The nanobody covered a patch of β-strands and loops on an (S)-ureidoglycine aminohydrolase cupin domain-containing protein. Part of this surface was a segment near the N-terminus, rich in proline and basic residues, and the rest was a set of strands bearing both charged and nonpolar side chains.

Target sequence: MKNDQSRLVRIDAGPMKNPVPGKPRRPLSGDAAFRTVTAFEGNGGKAEAGVWESTAGVFQSNTTGYIEFGYIVEGSARLVDPDGTVHELTVGEAFVMPEGYTGRWEVDQFVKKIYFITRM

Starting nanobody: QVQLQESGGGLVQPGGSLRLSCAASGFTSNDYSMYWVRQAPGEGREWVSVIYVPDGSTYYADSVKGRFTIARDNVKNTLYLLMDSLKSDDTAVYYCAASEGDGGGYLDIDHWGQGTQVTVSS

Structure prediction before any mutation:
């Protein structure tokens, strides 16, 4: 039985199979509900890729200890920096949250992203 | 200094039951969640169950729903996984895990135990 890192791993952003339910640990308003499917784990557990989605709500982001790349595949959200700068994210838009990013997500209805995370 | 230590793994026949325990210490608040995550040989990690400590909400993966129960003893700060109706597909190393961070995914988990082996074999 082999975990061969030379094989391509595809990320399926369609209907989720066995998603991990979640909710924000730092909610600001609303009752956002998360669902996550991890498609890939690598680099000794320091790297992860998958699909995440959220229903409506406002909650803080905190990337202490990791860097995240994200790409919106459905819906929309705003990411708001600590200085108040608003980044509107819709389908087809990508972003990076640097290590230690503490902005907030604002989700009016629904958002789904593909992500890649690496732990520092 | 969060520390997580699993116990209770072993060899069991299909249809059998097993209870896993995870002794937890070192949390500075109740603002965390705890997971059981398993990994079969040659497979990726698969979440099994989660409990959100602040409100006690529990969730289960579809593959174990109705067969497994997560519970937490707040006095002992011990997490349990009661596994009933075990199948060969449940064979894996089971990890106790905890997250003090925000968001989802396995990289949001800050603390992992060493794992305990569960083997379901006829």

All structures and binding effects described here were computed, and none was measured. Residues are numbered sequentially along each chain, without an antibody numbering scheme.

At the start, binder Trp47, Tyr52 and Tyr59 lay along the target segment from Asn18 to Lys23. Binder Arg45, Asp55 and Asp102 formed salt bridges with target Glu41, Lys23 and Arg26, respectively, while Tyr106 and Leu107 of CDR3 rested on the strands around target Glu48. Each variant carried one substitution in the template, meaning the best design up to that point, and was compared with it.

## Variant 1: Asp55Phe

Asp55Phe, in CDR2, was predicted to bind worse. The aspartate had paired with target Lys23, and with phenylalanine the complex could not be modelled reliably. Loss of the salt bridge was a plausible cause, since a neutral ring cannot balance the lysine's charge. The starting design remained the template.

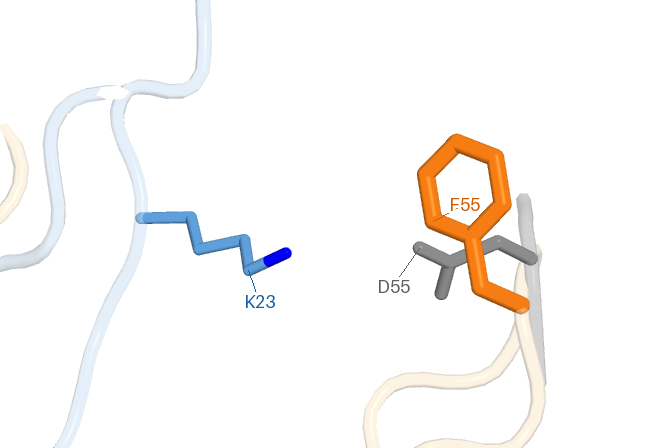
Asp55Phe beside target Lys23, with the old side chain in gray, the new one in orange and target residues in blue. Dashes in these pictures mark polar contacts in a single prediction; a bond that most other predictions lack is treated as absent in the text.

## Variant 2: Gly103His

Gly103His, in CDR3, left predicted affinity about the same. Glycine had made no consistent contact, whereas histidine lay against target Tyr115 and Ile117, and other binder residues gained contacts with target Pro24 and Arg25. These additions brought no clear benefit, and the substitution was not kept.

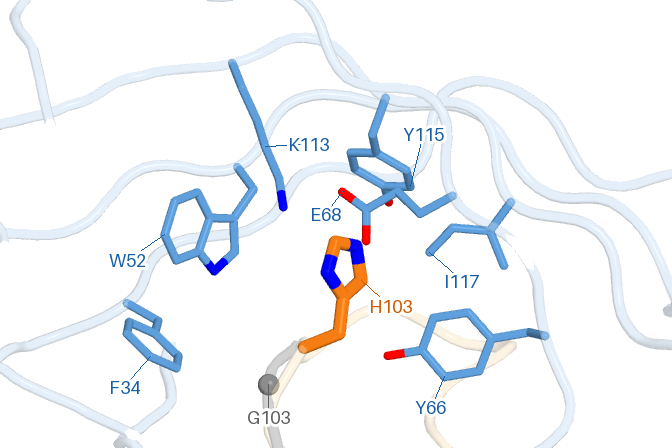
Gly103His with target residues including Tyr66, Tyr115 and Ile117.

## Variant 3: Asp108Leu

Asp108Leu, in CDR3, was predicted to bind better. Aspartate had only grazed target Tyr66 and Arg119, while leucine settled against Tyr66 and Ile117. An aromatic ring and an aliphatic side chain probably made better partners for leucine than for a carboxylate, which is costly to remove from water. The pose also shifted, bringing binder Tyr106 to target Trp52 and Glu68 at the expense of some contacts of binder Leu107. This variant became the template.

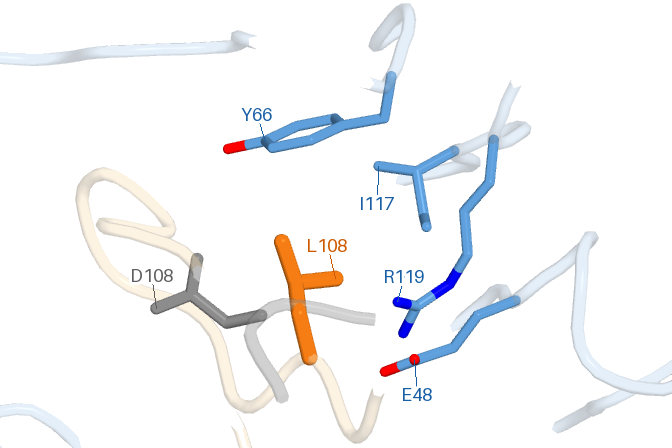
Asp108Leu with target Glu48, Tyr66, Ile117 and Arg119.

## Variant 4: Ser33Trp

With Ser33Trp, in CDR1, predicted affinity increased. Serine had no lasting contact, but tryptophan reached target Gly22 and Lys23. Glycine leaves the main chain exposed and lysine has a long hydrocarbon stem, so both probably suited a broad, flat ring. As the binder moved, its Asp62, Asp102 and Tyr106 gained contacts with target Asn18, Phe34 and Thr38, respectively, while its Asp31 lost salt bridges to Arg25 and Arg26. Trp33 was carried forward with Leu108.

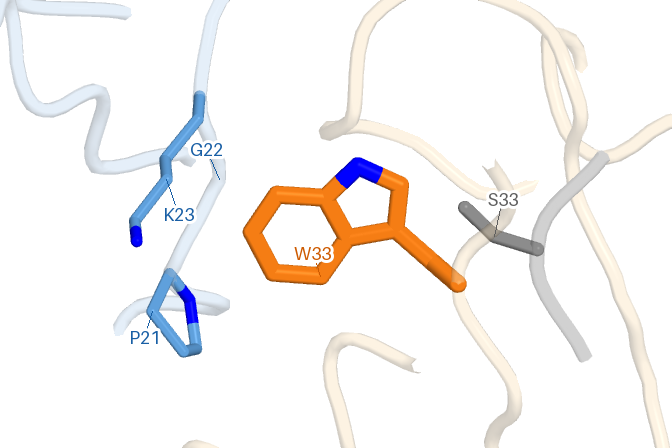
Ser33Trp with target Pro21, Gly22 and Lys23.

## Variant 5: Glu100Met

Glu100Met, in CDR3, gave a comparable predicted binder. Both residues hydrogen-bonded to target Arg25 through their backbone, which may explain why removing the side chain's charge mattered little. The template kept Glu100.

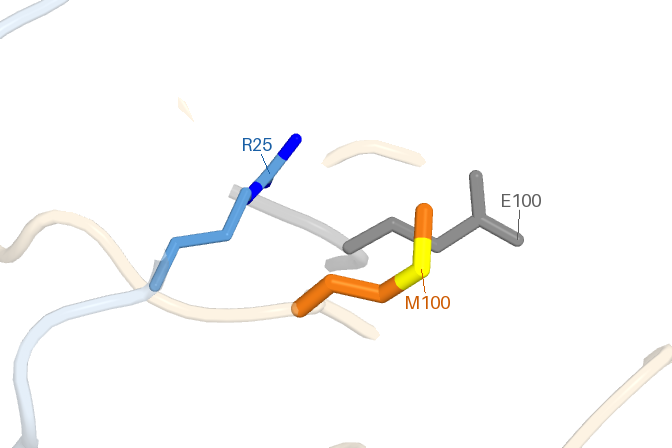
Glu100Met beside target Arg25.

## Variant 6: Trp33Lys

Trp33Lys made a poorer predicted binder. Lysine gave up the ring's contacts with target Gly22 and Lys23 and found no stable partner. The pose changed, and despite some new contacts, the salt bridge from binder Arg45 to target Glu41 was lost. A flexible cation was probably a poor substitute for a ring beside this already basic segment, and Trp33 stayed.

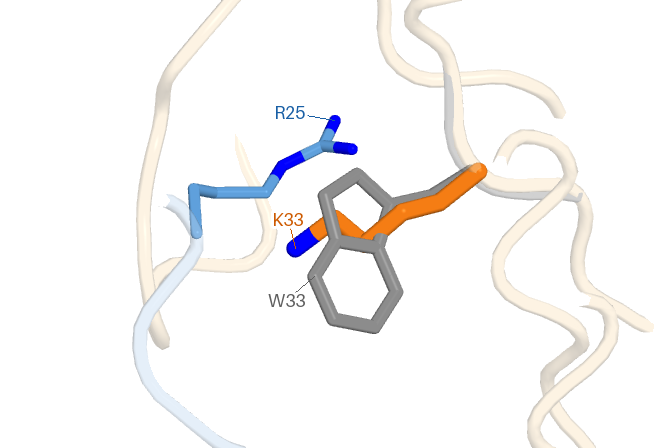
Trp33Lys with target Arg25, the old binder superimposed on the new pose.

## Variant 7: Gly105Met

Predicted affinity decreased with Gly105Met, in CDR3. Glycine had lightly brushed target Thr36, Thr38, Glu48 and Tyr115. Methionine met the rings of target Phe34, Trp52 and Phe59 and made a backbone hydrogen bond to Thr36. However, the binder shifted, parting its Arg45 from target Glu41 and its Asp62 from target Asn18. Making room for a side chain apparently cost more than it returned, so glycine was retained.

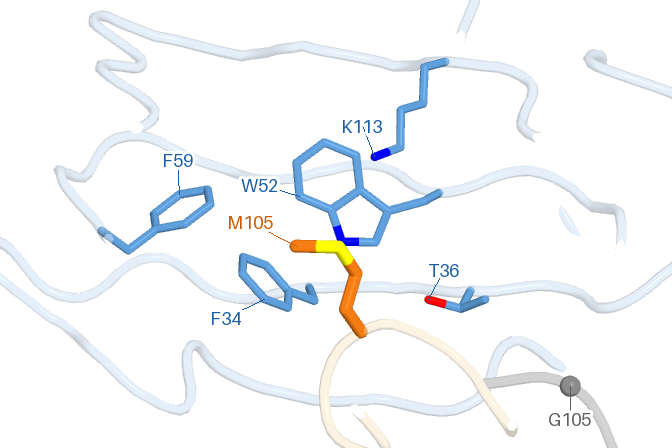
Gly105Met with target residues including Phe34, Thr36, Trp52 and Phe59, the old binder overlaid on the new pose.

## Variant 8: Trp33Glu

Trp33Glu was predicted to bind far worse. Glutamate traded the contacts with target Gly22 and Lys23 for a salt bridge to Arg25. In the altered pose, the contacts with target Asn18, Phe34 and Thr38 that had accompanied tryptophan also disappeared. Serine, lysine and glutamate all fell short of tryptophan, suggesting that a broad surface mattered more here than either charge. The template was unchanged.

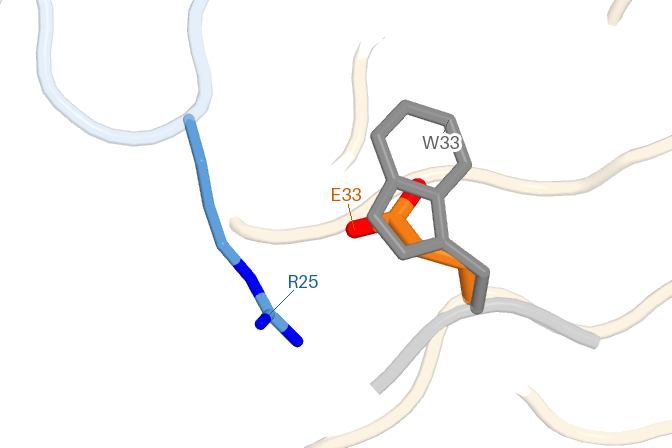
Trp33Glu with target Arg25, the old binder superimposed on the new pose.

## Variant 9: Glu100Asp

Predicted affinity held about steady with Glu100Asp. Aspartate preserved the backbone hydrogen bond to target Arg25 and added a salt bridge to it. Ion pairs often gain little over the hydration they replace, which may have been the case here. The substitution was not adopted.

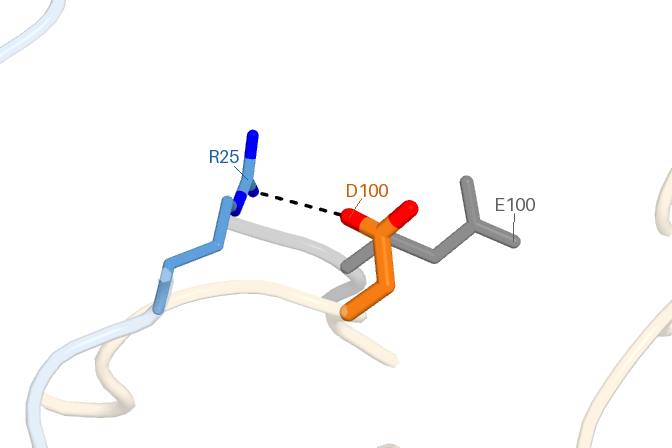
Glu100Asp beside target Arg25.

## Variant 10: Gly103Gln

Gly103Gln produced a far poorer predicted binder. In this template glycine just skimmed target Gly22. Glutamine hydrogen-bonded to target Ser61, but in a shifted pose where binder Tyr106 lost its contact with Thr38 and its backbone bond to Glu48. Because histidine had been tolerated in the starting design, this rearrangement was a likelier explanation than a strict need for glycine. Gly103 stayed.

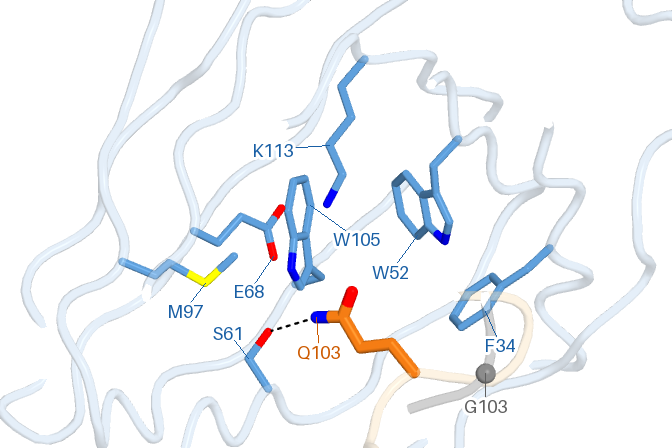
Gly103Gln with target residues including Phe34, Trp52 and Ser61, the old binder overlaid on the new pose.

## Variant 11: Asp102Tyr

With Asp102Tyr, in CDR3, the nanobody was predicted to bind worse. Aspartate had touched target Pro24 and Phe34 and hydrogen-bonded to the backbone of Arg25. Tyrosine kept Phe34 and both contacted and hydrogen-bonded to target Trp52, but released Pro24 and Arg25. The hold on that loop seemed to be worth more than the added aromatic contact, and Asp102 was retained.

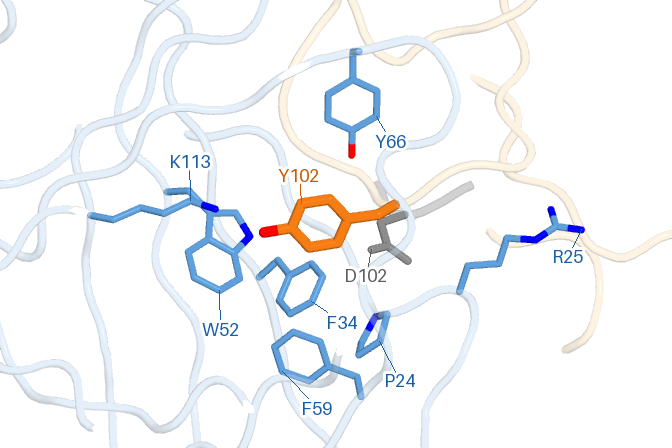
Asp102Tyr with target residues including Pro24, Arg25, Phe34 and Trp52.

## Variant 12: Gly105Glu

Predicted affinity decreased sharply with Gly105Glu. In place of glycine's light contacts, glutamate lay against target Phe34 and Trp52, hydrogen-bonded to Trp52 and Ser61, and paired with Lys113. It also came close to the like charge of target Glu68, and binder Glu100, Asp102 and Tyr106 lost contacts as the pose moved. Both substitutions at position 105 displaced the binder, and repulsion may have made this one the more costly. It was set aside.

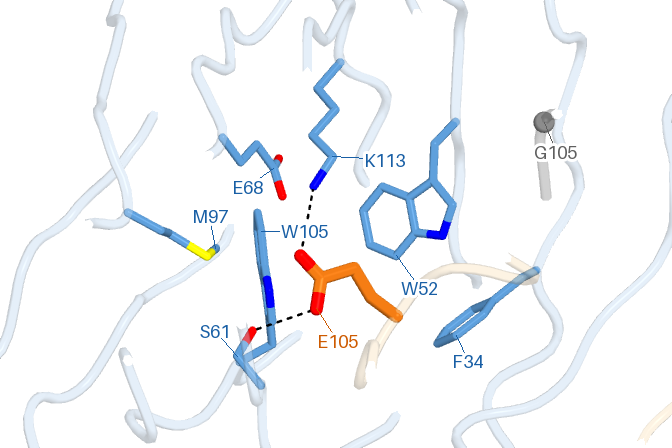
Gly105Glu with target residues including Trp52, Ser61, Glu68 and Lys113, the old binder superimposed on the new pose.

## Variant 13: Asp31Tyr

Asp31Tyr, in CDR1, gave a better predicted binder. Aspartate had no persistent contact in this template. Tyrosine lay against target Arg25 and hydrogen-bonded to the backbone of Pro24. Its longer reach probably helped, as did combining a ring, a favorable partner for arginine, with a hydroxyl group. Tyr31 joined Trp33 and Leu108 in the template.

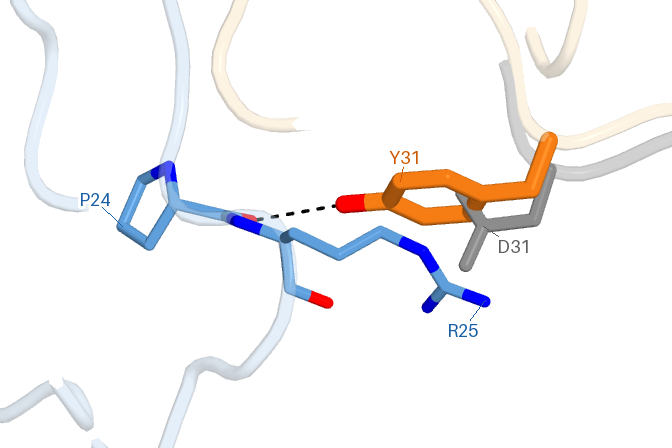
Asp31Tyr with target Pro24 and Arg25.

## Variant 14: Leu107Gln

Leu107Gln, in CDR3, was predicted to bind worse. Leucine had nestled among target Lys46, Ala47, Glu48, Ile117 and Arg119, with its backbone hydrogen-bonded to Glu48 and Arg119. Glutamine preserved those bonds but lost the packing against Ala47 and Arg119. Despite its charged residues, the site appeared to prefer a nonpolar occupant, perhaps because their hydrocarbon stems lined it. Leucine stayed.

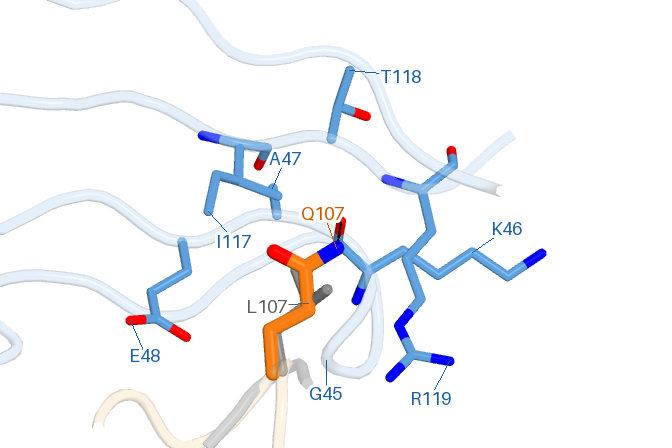
Leu107Gln with target residues including Lys46, Ala47, Glu48, Ile117 and Arg119.

## Variant 15: Leu107Gly

Predicted affinity decreased with Leu107Gly. The backbone bonds to target Glu48 and Arg119 survived, but all of leucine's packing vanished, implying that the side chain contributed in its own right. The template did not change.

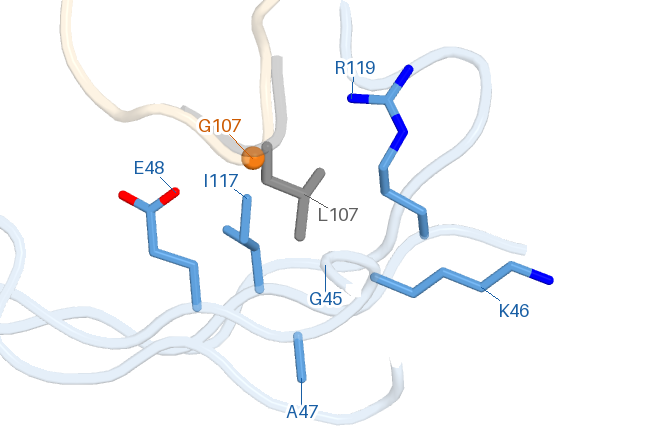
Leu107Gly with target residues including Ala47, Glu48, Ile117 and Arg119.

## Variant 16: Tyr31Asn

The Tyr31Asn variant was a poorer predicted binder. Asparagine scarcely reached target Arg25 and made no hydrogen bond to Pro24. Like aspartate, it was probably too short and lacked a ring to lay against the arginine. Tyr31 was kept.

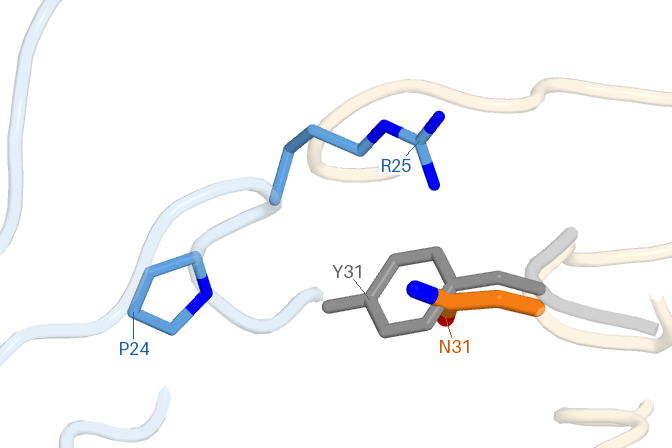
Tyr31Asn with target Pro24 and Arg25.

## Variant 17: Leu107Trp

Leu107Trp was predicted to bind worse. Tryptophan touched target Thr38 and Glu48 and kept the backbone bond to Arg119, but lost the one to Glu48 and most of leucine's packing. Elsewhere, binder Gly104 gained a backbone bond to target Pro21, while binder Trp33 and Tyr106 lost contacts. The indole was presumably too bulky for leucine's niche, and it was not retained.

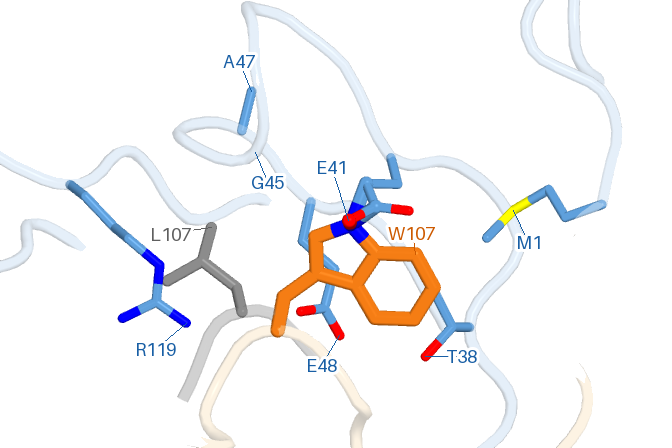
Leu107Trp with target residues including Thr38, Glu41, Glu48 and Arg119.

## Variant 18: Leu107Ile

Leu107Ile was predicted to bind about as well as the template. Isoleucine reproduced leucine's packing and backbone bonds, although binder Leu108 lost touch with target Ile117. This fitted a preference for a medium-sized aliphatic side chain. With no clear gain, Leu107 remained.

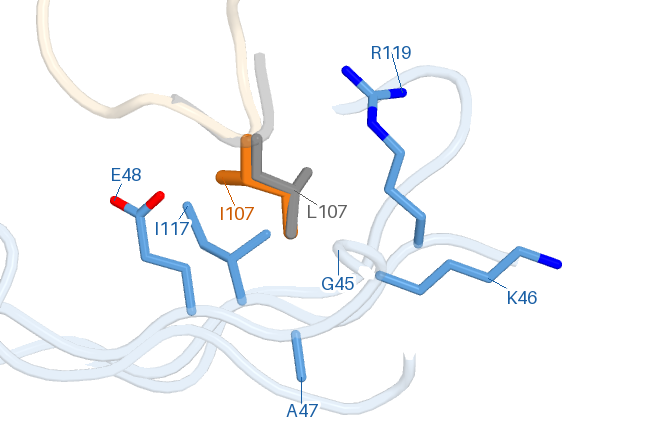
Leu107Ile with target residues including Lys46, Ala47, Glu48, Ile117 and Arg119.

## What the predictions favored

The best design combined Asp31Tyr/Ser33Trp/Asp108Leu and was predicted to bind far better than the starting nanobody.

Final sequence: QVQLQESGGGLVQPGGSLRLSCAASGFTSNYYWMYWVRQAPGEGREWVSVIYVPDGSTYYADSVKGRFTIARDNVKNTLYLLMDSLKSDDTAVYYCAASEGDGGGYLLIDHWGQGTQVTVSS

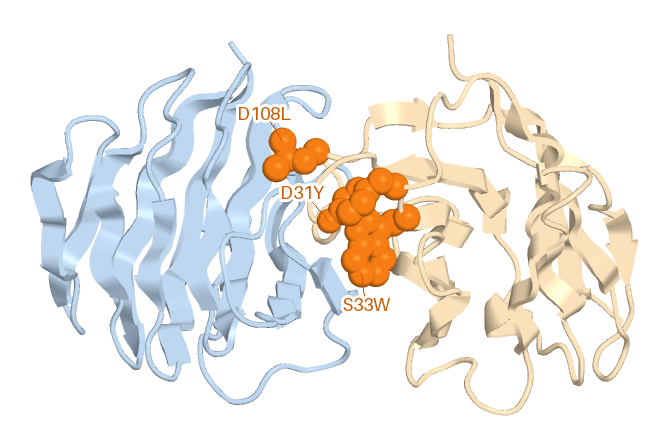
The whole final complex, with the target in pale blue, the binder in pale orange and the side chains that differ from the start as orange spheres.

Along the target segment from Pro21 to Arg25, the predictions favored aromatic side chains in CDR1: tyrosine at binder position 31 and tryptophan at 33. They also favored keeping binder Asp55 opposite target Lys23 and binder Asp102 against the backbone of target Arg25. On the strands around target Ile117 they preferred medium-sized aliphatic residues, with leucine or isoleucine at binder position 107 and leucine at 108. Binder Arg45, Trp47, Tyr52, Tyr59 and Tyr106 also formed part of the interface but were never varied, while position 100 made its contact through the backbone and tolerated both substitutions.

The predictions disfavored charged residues at binder position 33, short polar ones at 31, the aromatic replacements tried at 55 and 102, and a polar, absent or oversized side chain at 107. They also favored leaving glycine at 105 and avoiding glutamine at 103, where new contacts came with a shifted pose and the loss of existing ones.